Designing a minibinder for an Arthrobacter DUF306 protein

The target is a DUF306 domain-containing protein from an unclassified Arthrobacter.

Target sequence: MDEAPCGKYTSVAGSDDDTPITWLTAGEVTAQLSKRDGDTYLTVVMPCGPLDAVVTIDGSTMRITGQRALGASGCIEGRGERRDWVLEFLEGDVGLGYSNNTLTWTNGKDSLSFVTR

Starting binder, the first template: DEKKLKKLKKAFKEILKLVKDYFKDDENFNFDVIEWLYEEAEEDPDYDPEFLRINAKFLLTVIKNYGKDSKLMKEIKKEIKDLIKEVEKLMQ

Predicted starting complex, target first:
């Protein structure tokens, strides 16, 4: 995968269908793609706890295909709904777009965009 | 009991420091995760034994995935496993 390079990313935008998600603009989700021993790992730090998962990237499509681990903390004042949105977004096939230091994830009509850190 | 939980949280934070040091030169290791784990254990007043157990297991999985076999890594894994057992005793 040479379209979305390994590295660290910070959220700057996102939408649920055609509705902007304002809390994503404050960098509350970070993502890292890394390779180790032939496997590709996705690490997401998000409200209520991080996710670490083995992913497969085939062309421009990313999918969680292996071990998945989740951390936890108290989920108050809507933070659980934010975490659940991200987790649901990562179910199934995630389309990857990378241009001008911006990584864009798409799943159906939903989107989540990051800039490099 | 709160004293036991506080002691176990302190042990967890010390383990996080060892993990950070072990991976300090690894450009592909995600230190944001380590900082998150540390800050939540430090700052969340509602951090209960269940959260500690989940997060210690999470850390164990992460270092199994990213760590190389070494004497030091085996010792760190053992400390995490021992911590998990003590937390599970607290939860009974």
């Amino acid at each position: 995968m040479d379209e979305a390079p390994c590295g660290k990313y910070t959220s700057v935008a996102g939408s649920d269908d055609d509705t902007p998600i304002t809390w994503l603009t404050a960098g509350e989700v970070t993502a890292q793609l890394s390779k180790r021993d032939g496997d590709t790992y996705l690490t997401v730090v998000m409200p209520c706890g991080p996710l670490d998962a083995v992913v497969t990237i085939d062309g421009s499509t990313m999918r969680i295909t292996g071990q998945r681990a989740l951390g936890a903390s108290g989920c108050i004042e809507g933070r659980g709904e934010r975490r659940d949105w991200v987790l649901e977004f990562l179910e199934g096939d995630v389309g990857l777009g990378y241009s001008n230091n911006t990584l864009t994830w798409t799943n159906g009509k939903d989107s989540l965009s990051f800039v490099t850190r | 009991d709160e004293k036991k939980l506080k002691k176990l949280k302190k042990a967890f934070k010390e383990i996080l420091k060892l993990v950070k040091d072990y991976f300090k030169d690894d450009e592909n290791f995600n230190f944001d995760v380590i900082e998150w784990l540390y800050e939540e254990a430090e700052e969340d007043p509602d951090y209960d034994p269940e959260f500690l157990r989940i997060n210690a297991k999470f850390l164990l999985t992460v270092i199994k995935n990213y760590g190389k076999d070494s004497k030091l890594m085996k010792e760190i894994k053992k400390e995490i496993k021992d911590l998990i057992k003590e937390v599970e005793k607290l939860m009974q």

All structures here are computer models, and every effect on binding is predicted from them rather than measured.

Could E27Q with F58W give the binder a tighter hold on the target? No, the predicted hold is far looser. F58, on the binder's third helix, lies across the target's P50, D52 and A69 to G71, while loop residue E27 has no lasting contact. The mutant cannot be placed reliably on the target. Tryptophan may be too bulky here, though the two swaps are not tested apart.

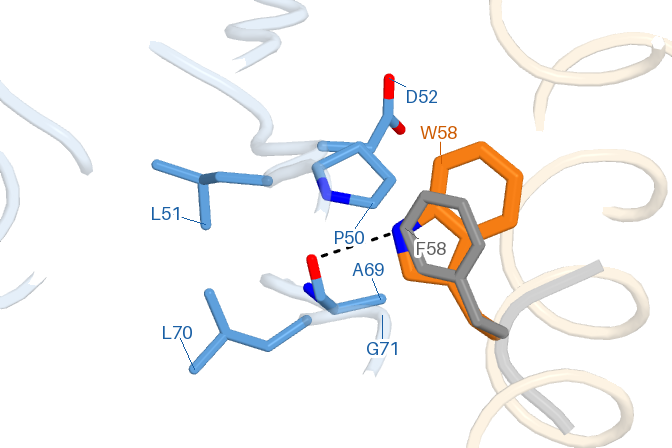
F58W beside target P50 to D52 and A69 to G71, with the old side chain gray, the new one orange and the target's residues blue. Only one of the repeated predictions is pictured each time, with dashes for its possible hydrogen bonds; only those that persist from model to model count as bonds in the text.

Does E40N with F58L hurt or help binding? Neither, by prediction, so the template stays. On the binder's second helix, N40 trades a hydrogen bond to target S73 for one to the backbone of A72. L58 lets go of target D52 and G71 but still touches P50, A69 and L70, which suggests that a smaller hydrophobic side chain can cover enough of this patch.

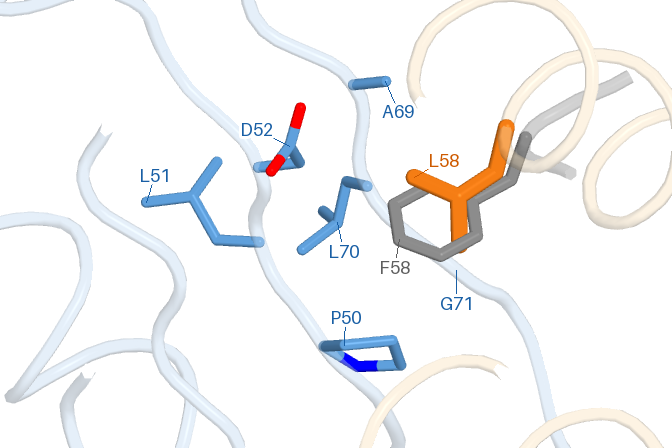
F58L beside target P50 to D52 and A69 to G71.

Would the N55Y and Y66N mutant bind less well than the template? Yes, it is predicted to bind far less well. Both positions are on the third helix. In the template, N55 hydrogen-bonds to the backbone of target A72, while Y66 rests against target R36 and Y41 and hydrogen-bonds to T43 and D52. No dependable binding arrangement emerges for the mutant, and either loss could be responsible.

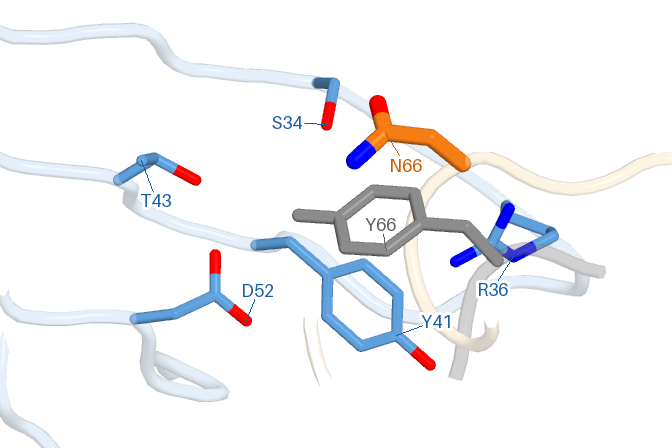
Y66N with target R36, Y41, T43 and D52.

Will E40K with K68A let the binder engage the target more strongly? No, about as strongly in the model. K40 still touches target S73 but lacks the glutamate's hydrogen bond, and A68, in a binder loop, gives up the salt bridge to target D37. Neither polar link seems essential.

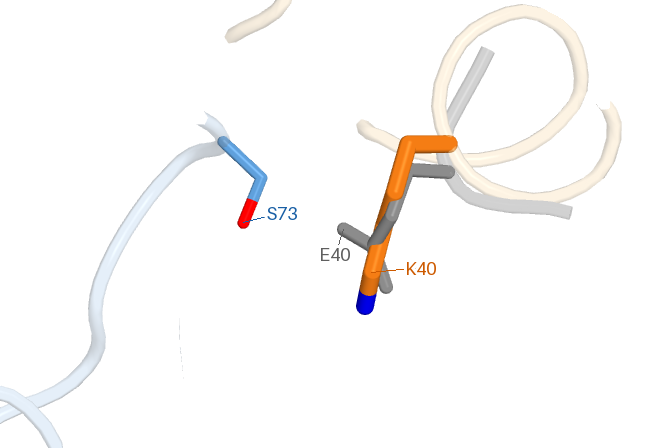
E40K next to target S73.

Should F31Y with F51Q be considered a downgrade from the template? Yes, a predicted downgrade. Position 31, on the second helix, has no stable contact with either ring. F51, on the third, covers the target's loop from A72 to G74, whereas Q51 reaches only S73. A polar amide may suit this spot poorly, but F31Y could also be affecting the binder's own fold.

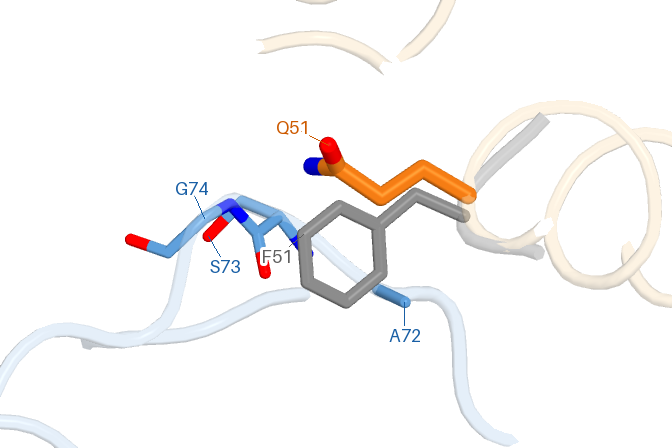
F51Q against target A72, S73 and G74.

Does N55Y with T61A improve recognition of the target? No, predicted recognition worsens sharply, and the model finds no convincing placement. The swaps remove the amide that bonds to target A72 and shorten a third-helix side chain that touches target Q67 and A69. N55Y has now appeared in two large setbacks, suggesting that a big ring fits badly against the target's loop, although it has a partner swap each time.

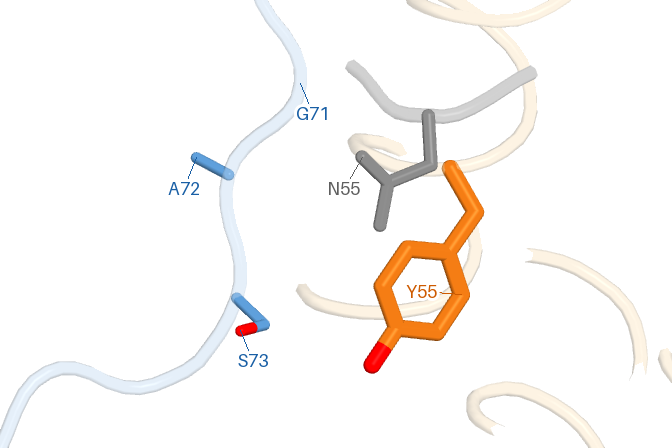
N55Y near target G71, A72 and S73.

Could D26E alone give the binder a tighter hold? No, the modelled hold is looser. D26, in a binder loop, forms a salt bridge with target R36. Glutamate has the same charge and one more carbon, yet it makes no lasting contact, and binder Y66 also loses its hydrogen bonds to target T43 and D52. The right charge apparently needs the right reach too.

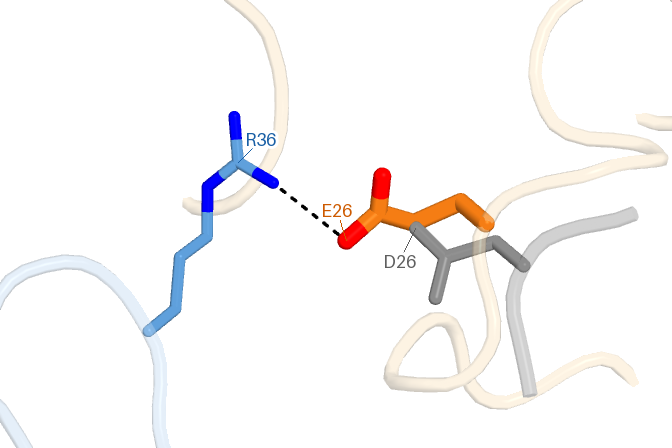
D26E and target R36.

Does F29R with K68E hurt or help? Neither, according to the prediction. Loop residue F29 only grazes the target, while R29 sits against target R36, positive beside positive. The salt bridges from binder positions 26 and 68 both disappear. The contacts do not explain why this costs so little, and they show that a lost bridge to R36 need not be decisive by itself.

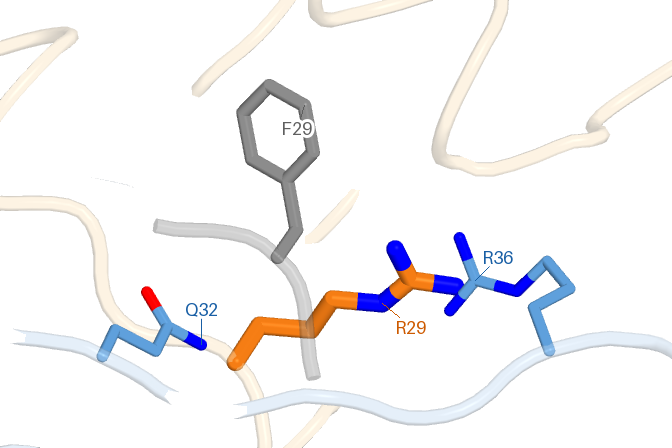
F29R near target Q32 and R36.

Would N55Q with F58D bind less well than the template? Yes, predicted binding is much weaker, with no trustworthy model of the complex. Glutamine lengthens the side chain that bonds to the target's A72 backbone. Aspartate replaces a ring with a negative charge on a largely nonpolar patch, close to the target's own D52. That looks unfavorable, but the two effects cannot be separated.

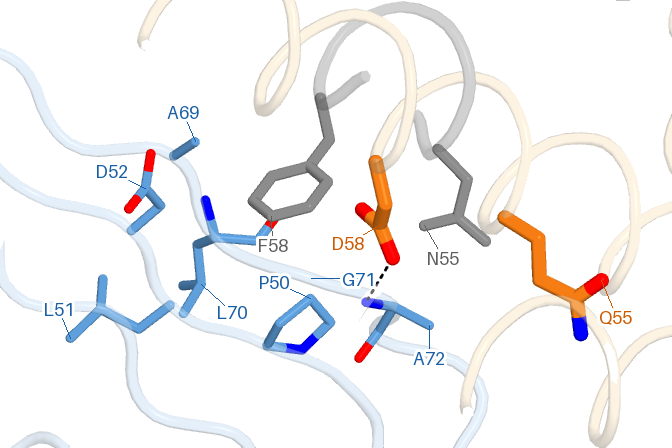
F58D and N55Q with target P50 to D52 and A69 to A72.

Will V33A with N65P let the binder engage more strongly? Yes, the model favors this mutant, and it becomes the template. A33, on the second helix, still touches target P50, and P65, late in the third, still touches target Y41. Binder F58 gains contact with target L51, while Y66 loses Y41 and its hydrogen bonds to T43 and D52. A smaller residue at 33 may let the helices settle closer, or proline may reshape the helix end, but the contacts offer no clear explanation.

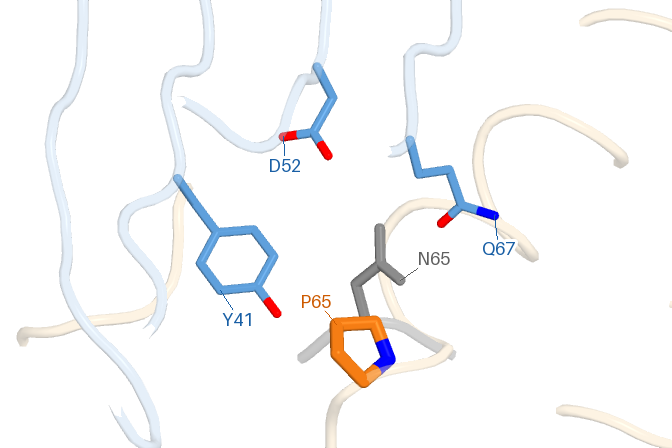
N65P with target Y41, D52 and Q67.

Is F31E with W36L a downgrade from this new template? Yes, the prediction makes it one. W36, on the binder's second helix, spans target V45, C48, G49, P50, A72 and S73, and leucine keeps only G49 and P50. Small gains by other binder residues do not make up the difference. Losing the broad ring is a likely cause, though F31E, which ends a faint contact with target K8, may also unsettle the binder's fold.

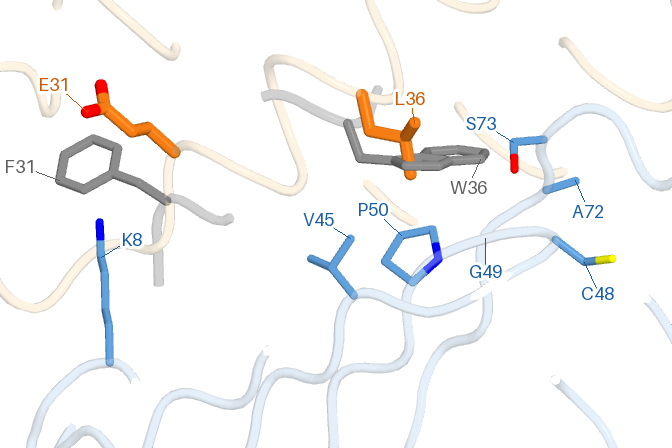
W36L and F31E with target K8, V45, C48 to P50, A72 and S73.

Does Y66R improve recognition of the target? Yes, predicted recognition improves, and this mutant takes over as the template. By now Y66 merely leans on target R36. Arginine keeps that contact, reaches Y41 and forms a salt bridge with the target's D52. This is a lone swap, so the gain belongs to it, and the new charge pair probably outweighs the repulsion from R36.

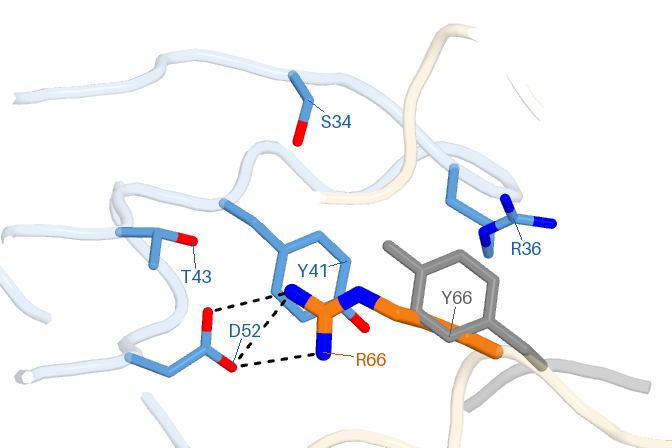
Y66R among target R36, Y41, T43 and D52.

Could F51I with F58Y give the binder a tighter hold? Yes, a tighter hold is predicted, and both swaps pass into the template. Y58 covers the same target residues as the phenylalanine, P50 to D52 and A69 to G71. I51 touches only target S73, while binder D44 gains a hydrogen bond to the backbone of G74. The earlier Q51 also touched only S73, so shrinking that contact is not necessarily harmful. Nonpolar character may matter more, though neither swap can be credited alone.

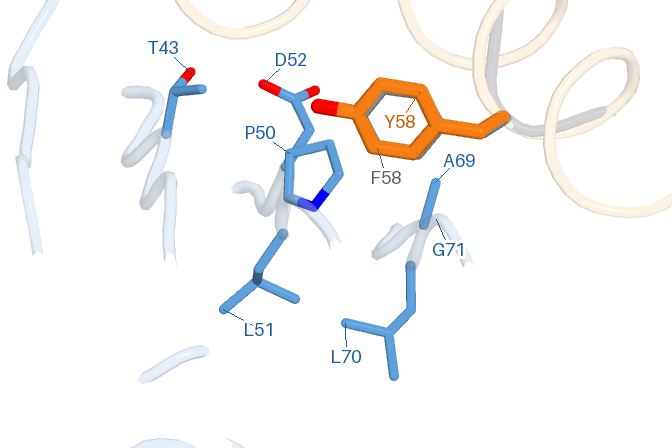
F58Y over target P50 to D52 and A69 to G71.

Does A33H with Y58I hurt or help? It hurts predicted binding badly, leaving the binder's position on the target uncertain. In the template, A33 and Y58 both touch target P50. Histidine may crowd that spot, and isoleucine branches near the backbone and lacks the ring's reach. Since leucine was tolerated at 58, losing the ring is probably not the whole story.

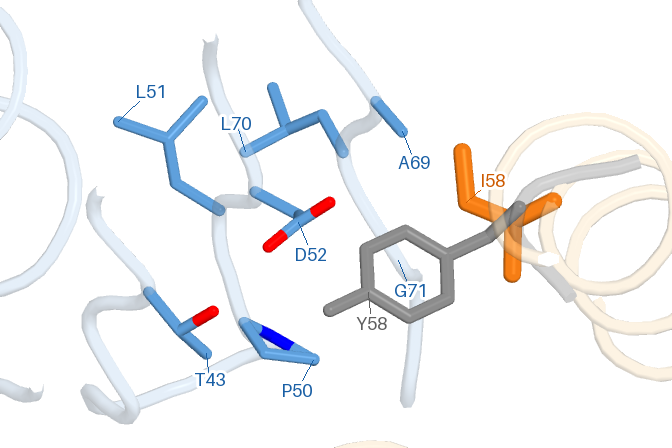
Y58I over target P50 to D52 and A69 to G71.

Would T61I with K81E bind less well than the template? No, it is expected to bind about as well, and the template stays. I61 meets target Q67 and A69 just as threonine does, so the hydroxyl seems dispensable. Position 81, on the binder's fourth helix, has no regular contact with the target with either charge.

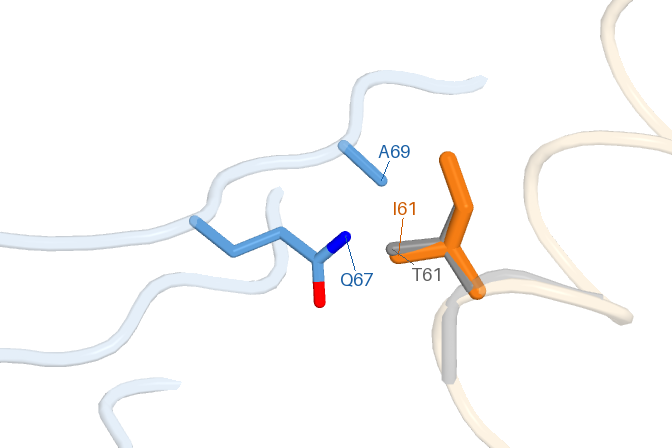
T61I beside target Q67 and A69.

Will T61I with V87T let the binder engage more strongly? No, about as strongly in the prediction, so neither swap is kept. I61 again touches target Q67 and A69, and position 87, also on the fourth helix, stays out of the interface. A second pairing thus suggests that added hydrophobic bulk at 61 brings little.

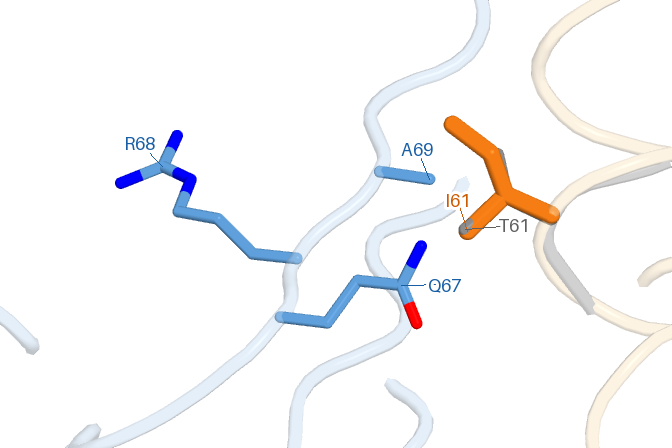
T61I beside target Q67, R68 and A69.

The best design overall carries V33A, F51I, F58Y, N65P and Y66R. It is predicted to bind far better than the starting binder, and its interface is modelled with confidence.

Final binder: DEKKLKKLKKAFKEILKLVKDYFKDDENFNFDAIEWLYEEAEEDPDYDPEILRINAKYLLTVIKPRGKDSKLMKEIKKEIKDLIKEVEKLMQ

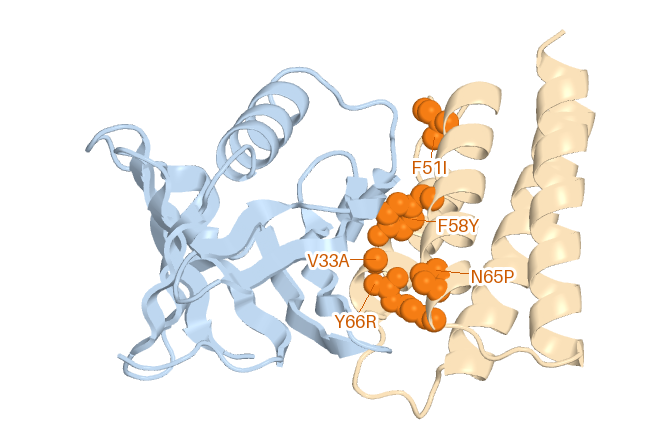
The whole final complex, with the target pale blue, the binder pale orange and the side chains that differ from the start as orange spheres.

For this target, the predictions favor broad cover of the surface around its P50 and its A69 to G74 stretch. On the binder, that means tryptophan at 36, tyrosine or phenylalanine at 58, a small residue at 33 and a nonpolar one at 51, with asparagine at 55 to bond to the target's A72 backbone. They also favor arginine at 66 to pair with target D52, and aspartate over glutamate at 26 to meet target R36. Proline at 65 sits well against target Y41, and binder positions 40, 61 and 68 look forgiving.

The predictions argue against tryptophan, aspartate or isoleucine at 58, longer side chains at 55, histidine at 33, leucine at 36, glutamine at 51, asparagine at 66 and replacing F31. Each of these warnings comes from paired swaps, so it is less certain than the single-swap lessons at 26 and 66.